# Shaping a minibinder against a Sphingobacterium polyketide cyclase family protein

## The starting complex

The starting design is a helical minibinder of 71 residues that lies against the β-sheet and neighboring loops of its target, a polyketide cyclase/dehydrase/lipid transport protein from Sphingobacterium. All structures and outcomes here are computed, with no affinity measurement behind them.

Target sequence: MNFKLIALALFIFLNIGHSKAQMAAAKKVEWSVNVELDVPIERDSLWSLLKDYTLVSKLSEGYVTSIVNKDNIQPILREVTFADGSKREELLKQVDEQHRFLAFDYKDTSLPKGIKDVMFAFFTKELDDSNSRVSWLVRVEGDKDAKDALIKRLNIEMQSYRAGYSKYLNAKPKVVEMMRMN

Starting design: SDDDDDLAGSDDPRVRRLFALAAAAPTDPGARQAFLDLIRAEEDSELVYQIYVAVTAPGYVSKEELDAAFQ

Backbone model:
Amino acid sequence: MNFKLIALALFIFLNIGHSKAQMAAAKKVEWSVNVELDVPIERDSLWSLLKDYTLVSKLSEGYVTSIVNKDNIQPILREVTFADGSKREELLKQVDEQHRFLAFDYKDTSLPKGIKDVMFAFFTKELDDSNSRVSWLVRVEGDKDAKDALIKRLNIEMQSYRAGYSKYLNAKPKVVEMMRMN
Amino acid sequence: SDDDDDLAGSDDPRVRRLFALAAAAPTDPGARQAFLDLIRAEEDSELVYQIYVAVTAPGYVSKEELDAAFQ
Repeated sequence: MNFKLIALALFIFLNIGHSKAQMAAAKKVEWSVNVELDVPIERDSLWSLLKDYTLVSKLSEGYVTSIVNKDNIQPILREVTFADGSKREELLKQVDEQHRFLAFDYKDTSLPKGIKDVMFAFFTKELDDSNSRVSWLVRVEGDKDAKDALIKRLNIEMQSYRAGYSKYLNAKPKVVEMMRMN
Repeated sequence: SDDDDDLAGSDDPRVRRLFALAAAAPTDPGARQAFLDLIRAEEDSELVYQIYVAVTAPGYVSKEELDAAFQ
């Protein structure tokens, strides 16, 4: 019985295919929504605000009315309620204290028809000792018309964060670079 | 351009090095440790996220390994 040779052949075949696909697929995430704000606080102070989900209602000017953790198992399932009463479930994938960013996705059951995935990543950047930048970035994957419609709604949400943070911190909105239609 | 979006072929030698170390990590413990040390120290949070996505999806480095390194 030549089980070891069969297993080795399968292992080699899988690794060869993986290696080719991995080399070809090393492209950057291209953001569908890119909203930024420069704020007159240092980066770690910004990070403290950003990671605190209990502040999101204030820091969105009430566009988001609540965020509730539905469990404590990683990735954490959260329910977001918006001012119009609509809800979204999302999976909190990363709270990266070392690099001071958040990342989360729509839970699959919250995806609109024609949408394959929605990824959020909120980044912080030090500009100098007293100034930092927050970026609210979203990638949407799906059919073109469904994607375009969802991007418009998500841009409104990200703009609500920019407006809320700006008002709370007396920051001036940065001119948003025209979103590249990638 | 599409060429600028390629992490493996990035014009930034720091990015190329990070990705090359991650790609070697499954079979080279020295490359794995070098990758983890460099990505932990990286200050550009968007770059960290880009690398995280690019190396965990194909399984070069597991999410558990990266999460442990970032503690």

Binder helix 3 runs across the sheet, where its Y49 rests among target W31, F101, A103, A121 and F123. On one side, the binder's acidic N-terminal loop follows target A26 to K28. On the other, binder helices 2 and 4 meet the target turn spanning D96 to H99. Each variant is built on the current lead, initially this design, and judged against it.

## The rim of the interface

The first variant, L7V/Y60V, is disfavored by the calculation. Binder L7 lies against target A26 and K28 and forms a backbone hydrogen bond with A26, whereas valine retains only the K28 contact. Binder Y60 hydrogen-bonds to target Q22, which valine hardly reaches, and the binder settles differently. Both replacements shorten a side chain in contact with the target, so either could account for the loss.

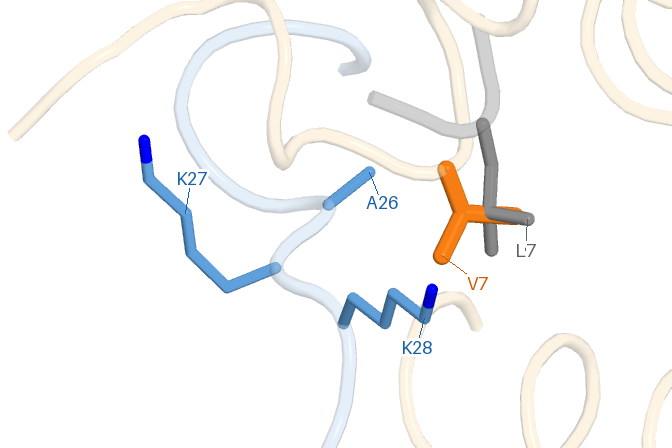
L7V beside target A26, K27 and K28, with the old side chain in gray, the new one in orange and target residues in blue. Here and below, any dashes link polar atoms that lie close in one sampled model; the text follows the consensus of the predictions, so the two can differ.

D2A/R40L leaves the calculation essentially indifferent, and the lead is unchanged. Binder D2 only grazes target K27, so alanine gives up little. Leucine at binder position 40 loses the backbone hydrogen bond to target H99 but keeps the one to Q98, along with the packing there. The arginine's charge therefore seems dispensable in this setting.

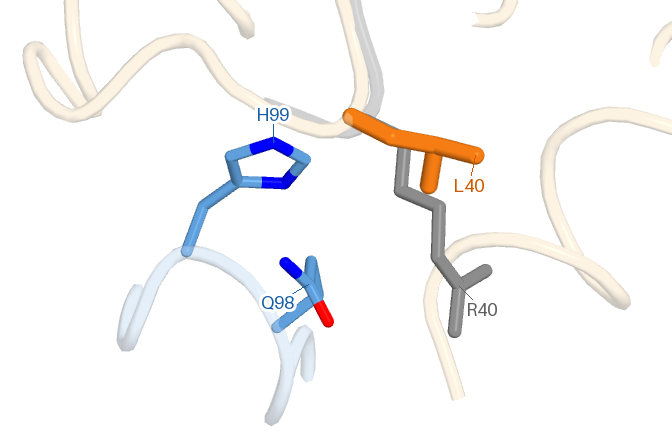
R40L next to target Q98 and H99.

The calculation favors Y52R/P58K, which becomes the current lead. Binder Y52 rests against target Q94, while arginine instead forms a salt bridge with target D96. Lysine at binder position 58 gains contact with target A26, where proline offered only a glancing touch of target H18. The gain comes although binder D5 and L7 lose their backbone hydrogen bonds to the target. Charge pairing with D96 is a plausible cause, but the two replacements are not separated.

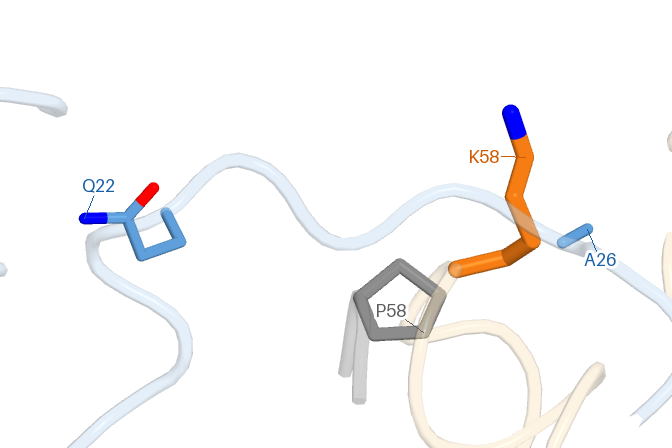
P58K with target Q22 and A26.

## Helix 3 and the face of the sheet

D6V/Y49W is strongly disfavored. Binder D6 has only a marginal contact with target A26, which valine loses. At binder position 49, tryptophan still meets target V29, W31, F101 and F123, but exchanges A103 and A121 for M119. The binder moves, and its Q50 loses a hydrogen bond to the backbone of target V29. The indole may be too large to seat over the small alanines.

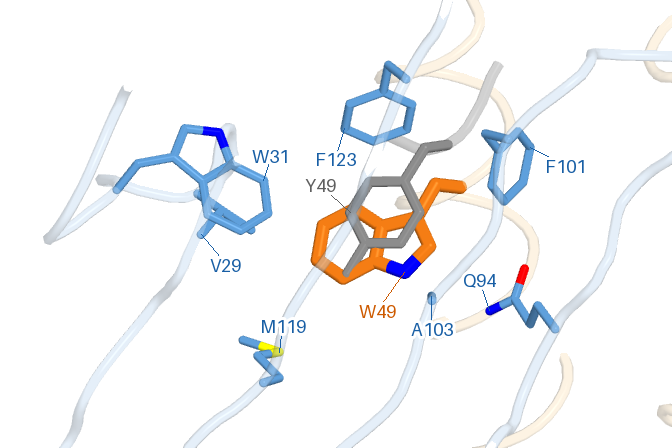
Y49W among target V29, W31, Q94, F101, A103, M119 and F123.

With R40Q/Y49W, the calculation again comes down heavily against the variant. Binder Q40 keeps only a backbone hydrogen bond to target Q98. Binder W49 once more loses target A103 and A121, and a new hydrogen bond to target Q94 does not compensate. Tryptophan is never tested alone, but similar outcomes with different partners make it the likely cause.

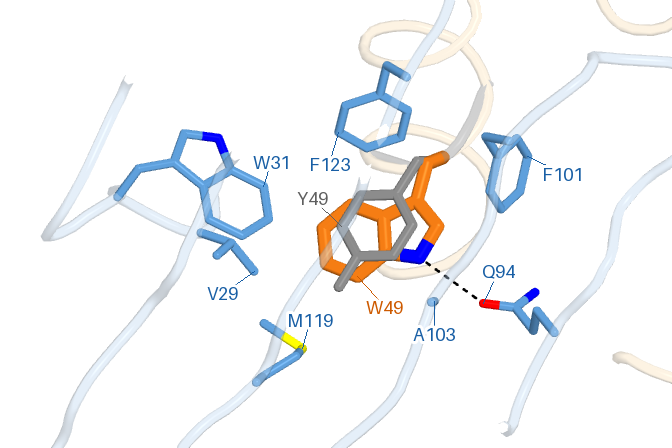
Y49W in the R40Q/Y49W variant, surrounded by target V29, W31, Q94, F101, A103, M119 and F123.

E46A/F70Y is also disfavored by a wide margin. In the lead, binder E46 hydrogen-bonds to target W31 and lies against F123, while binder F70 touches target H99. The variant cannot be placed on the target with confidence, so its contacts explain nothing. Alanine might leave F123 uncovered, or the tyrosine hydroxyl might be hard to accommodate, but both ideas are conjecture.

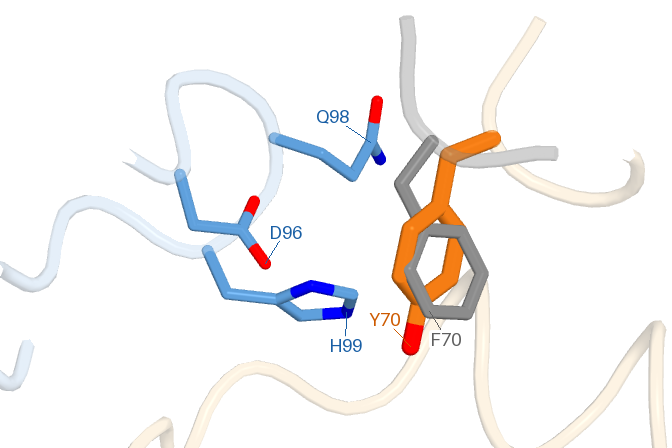
The site of F70Y, near target D96, Q98 and H99.

E46I/Y49F is favored by the calculation and is carried forward. Isoleucine at binder position 46 gives up the hydrogen bond to target W31, keeps F123 and reaches L137. Phenylalanine at binder position 49 retains target W31, F101, A121 and F123, adding M119 while losing V29 and A103. Binder F70 also gains a backbone hydrogen bond with target E97 and contact with Q98. Removing a carboxylate and a hydroxyl probably suits this nonpolar patch, where burying polar groups costs them their hydration.

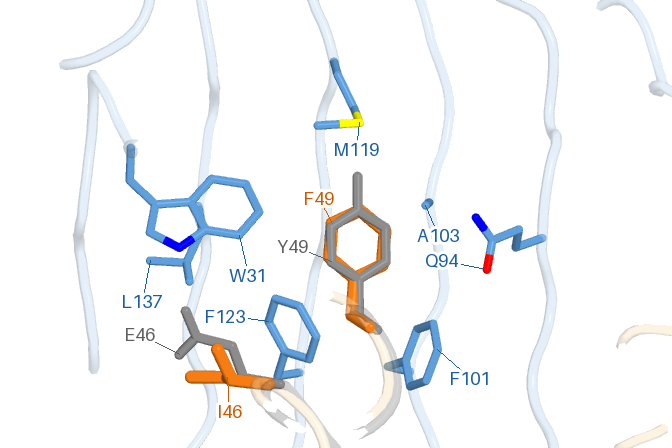
Y49F and E46I against target W31, Q94, F101, A103, M119, F123 and L137.

The calculation disfavors D5T/I46E. Threonine at binder position 5 touches target E30 and forms a backbone hydrogen bond with K28, and binder L7 re-engages target A26 and K28. The restored glutamate at binder position 46 recovers its bond to target W31 but loses L137, while binder F70 lets go of target D96, E97 and Q98. Extra hydrogen bonds evidently do not ensure a better design, and the result hints that I46 contributed to the preceding gain.

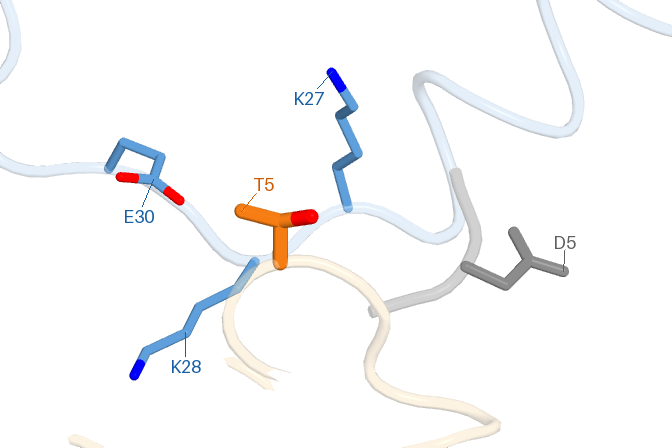
D5T near target K27, K28 and E30, with the old binder superimposed on the new pose.

## The flanks of helix 3 and the adjoining helices

R40M/V48I is sharply disfavored. Binder M40 stays against target Q98 and keeps its backbone bond there, but loses the arginine's other hydrogen bonds to Q98 and H99. Binder V48 touches both target H99 and F101, whereas isoleucine touches only H99. Binder K63 and F70 also lose backbone-directed bonds to target K93 and E97, respectively. Since leucine was tolerated at position 40 in an earlier design, the extra bulk at 48 is the likelier cause.

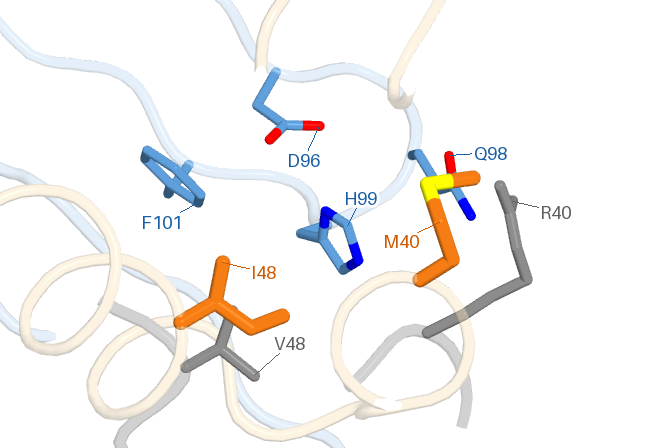
R40M and V48I beside target D96, Q98, H99 and F101.

F19Y/V53Q is favored, and it takes over as the current lead. Binder position 19 contacts target A26 with either ring. The clearer change is at binder position 53, where glutamine trades valine's contact with target V29 for a hydrogen bond to target Q94. An amide suits a polar partner at the edge of the nonpolar patch, although a contribution from Y19 cannot be excluded.

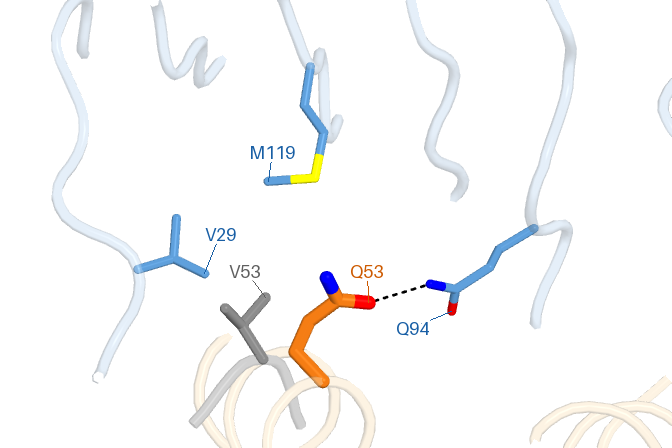
V53Q with target V29, Q94 and M119.

For D3Q/A54Y, the calculation is unfavorable. Binder D3 just brushes target A25, and glutamine finds no lasting partner. Binder A54 sits against target A26, which the much larger tyrosine scarcely touches. Binder K58 also loses A26, and binder Q50 its bond to the target V29 backbone, suggesting that the ring disturbs the fit along this loop.

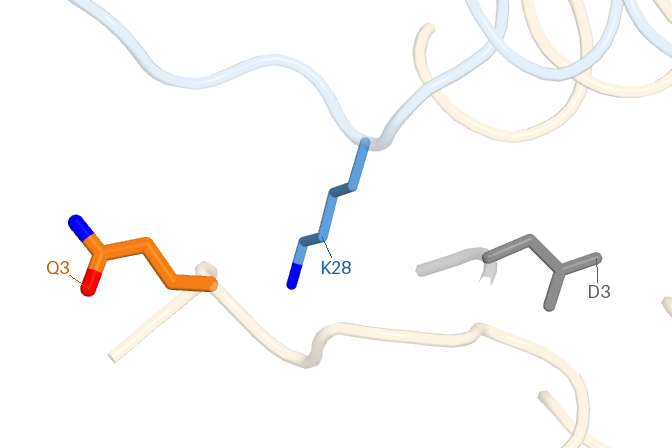
D3Q near target K28, with the old binder superimposed on the new pose.

R52Q/A54G is neither favored nor disfavored, so the lead stands. Glutamine at binder position 52 replaces the salt bridge with hydrogen bonds to target Q94 and D96, while glycine at 54 loses target A26. The binder repositions, its Q53 releasing target Q94 and its Q71 meeting target V95. A neutral hydrogen-bonding side chain can apparently serve at 52, unless the two replacements offset each other.

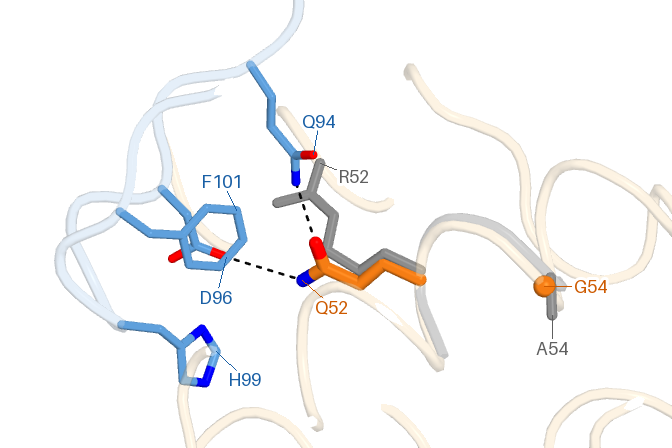
R52Q and A54G with target Q94, D96, H99 and F101, the old binder overlaid on the new pose.

The calculation strongly disfavors V48H/K63Y. Histidine at binder position 48 still touches target H99 and F101, but tyrosine at 63 loses the lysine's hydrogen bond to the target K93 backbone. The binder is displaced, breaking the bonds from its I39 to target H99 and its Q53 to target Q94. As with isoleucine, a larger residue at 48 may crowd the site, though the loss of K63 could matter as much.

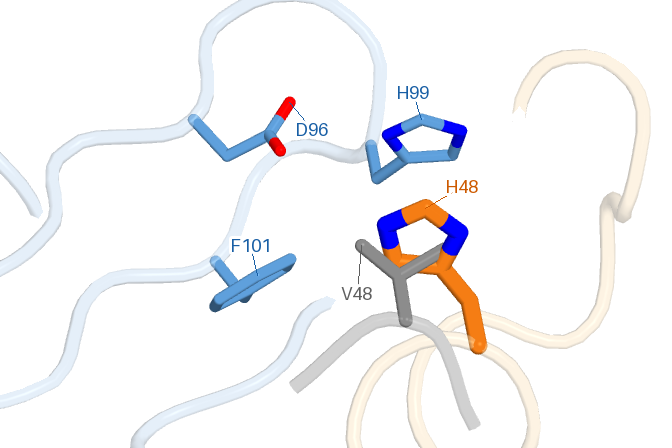
V48H next to target D96, H99 and F101.

Q50I/A57V is likewise heavily disfavored. Isoleucine at binder position 50 touches target A26 and V29, but cannot reproduce the glutamine's hydrogen bond to the V29 backbone. Binder position 57 has no persistent target contact with either residue. In the altered pose, binder S45 leaves target H99 and F101, and binder Y19 leaves target A26. Q50 may help hold helix 3 in register, although a β-branched valine at 57 could also unsettle the helix.

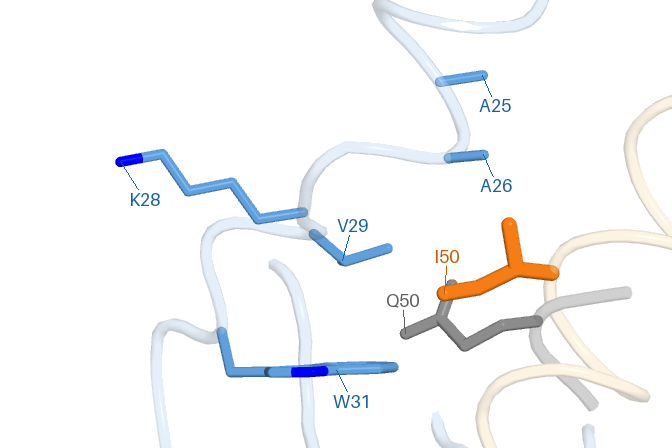
Q50I among target A25, A26, K28, V29 and W31.

I46E/F70M is disfavored by a large margin. Glutamate at binder position 46 again exchanges target L137 for a hydrogen bond to W31. Methionine at binder position 70 still touches target D96, Q98 and H99, but the backbone hydrogen bonds with E97 and Q98 disappear. The penalty exceeds that of the earlier variant carrying I46E, which suggests a role for the phenylalanine ring, though the backgrounds differ.

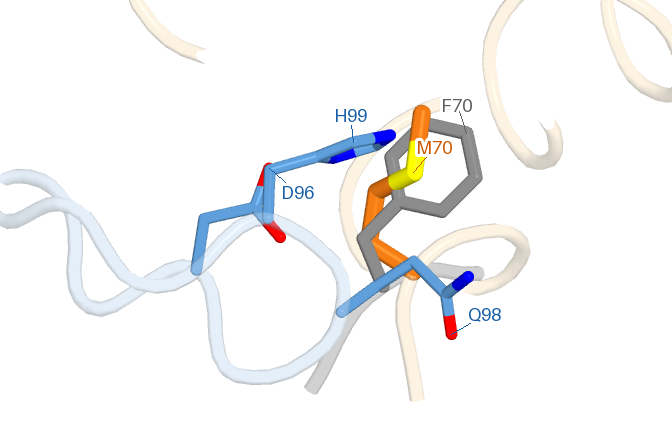
F70M against target D96, Q98 and H99.

## The assembled interface

The best design is the lead established by F19Y/V53Q, carrying F19Y/E46I/Y49F/Y52R/V53Q/P58K relative to the start. The calculation favors it greatly over the starting design and models its interface with confidence.

Final design: SDDDDDLAGSDDPRVRRLYALAAAAPTDPGARQAFLDLIRAEEDSILVFQIRQAVTAKGYVSKEELDAAFQ

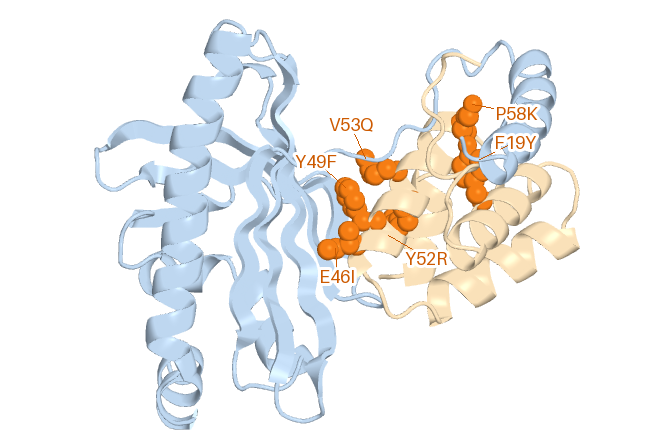
The whole final complex, with the target in pale blue, the binder in pale orange and the side chains that differ from the start as orange spheres.

## What the target asks of a binder

The predictions favor a nonpolar center on binder helix 3: phenylalanine at 49 against target W31, F101, M119, A121 and F123, isoleucine at 46 against target F123 and L137, and a compact valine at 48 against target H99 and F101.

Around that center, they favor polar side chains with specific partners. Binder Q50 bonds to the target V29 backbone, Q53 to target Q94 and K63 to the target K93 backbone, while arginine, or perhaps glutamine, at 52 engages target D96. Binder F70 and the backbone of I39 and R40 hold the target turn around Q98 and H99, and binder Y19, a small residue at 54 and K58 meet target A26.

The calculation argues against tryptophan at 49, glutamate or alanine at 46, larger side chains at 48 or 54, and giving up Q50, K63 or F70. Because every replacement is tested with a partner, these preferences remain inferences, best supported where a pattern recurs, as at positions 46, 48 and 49.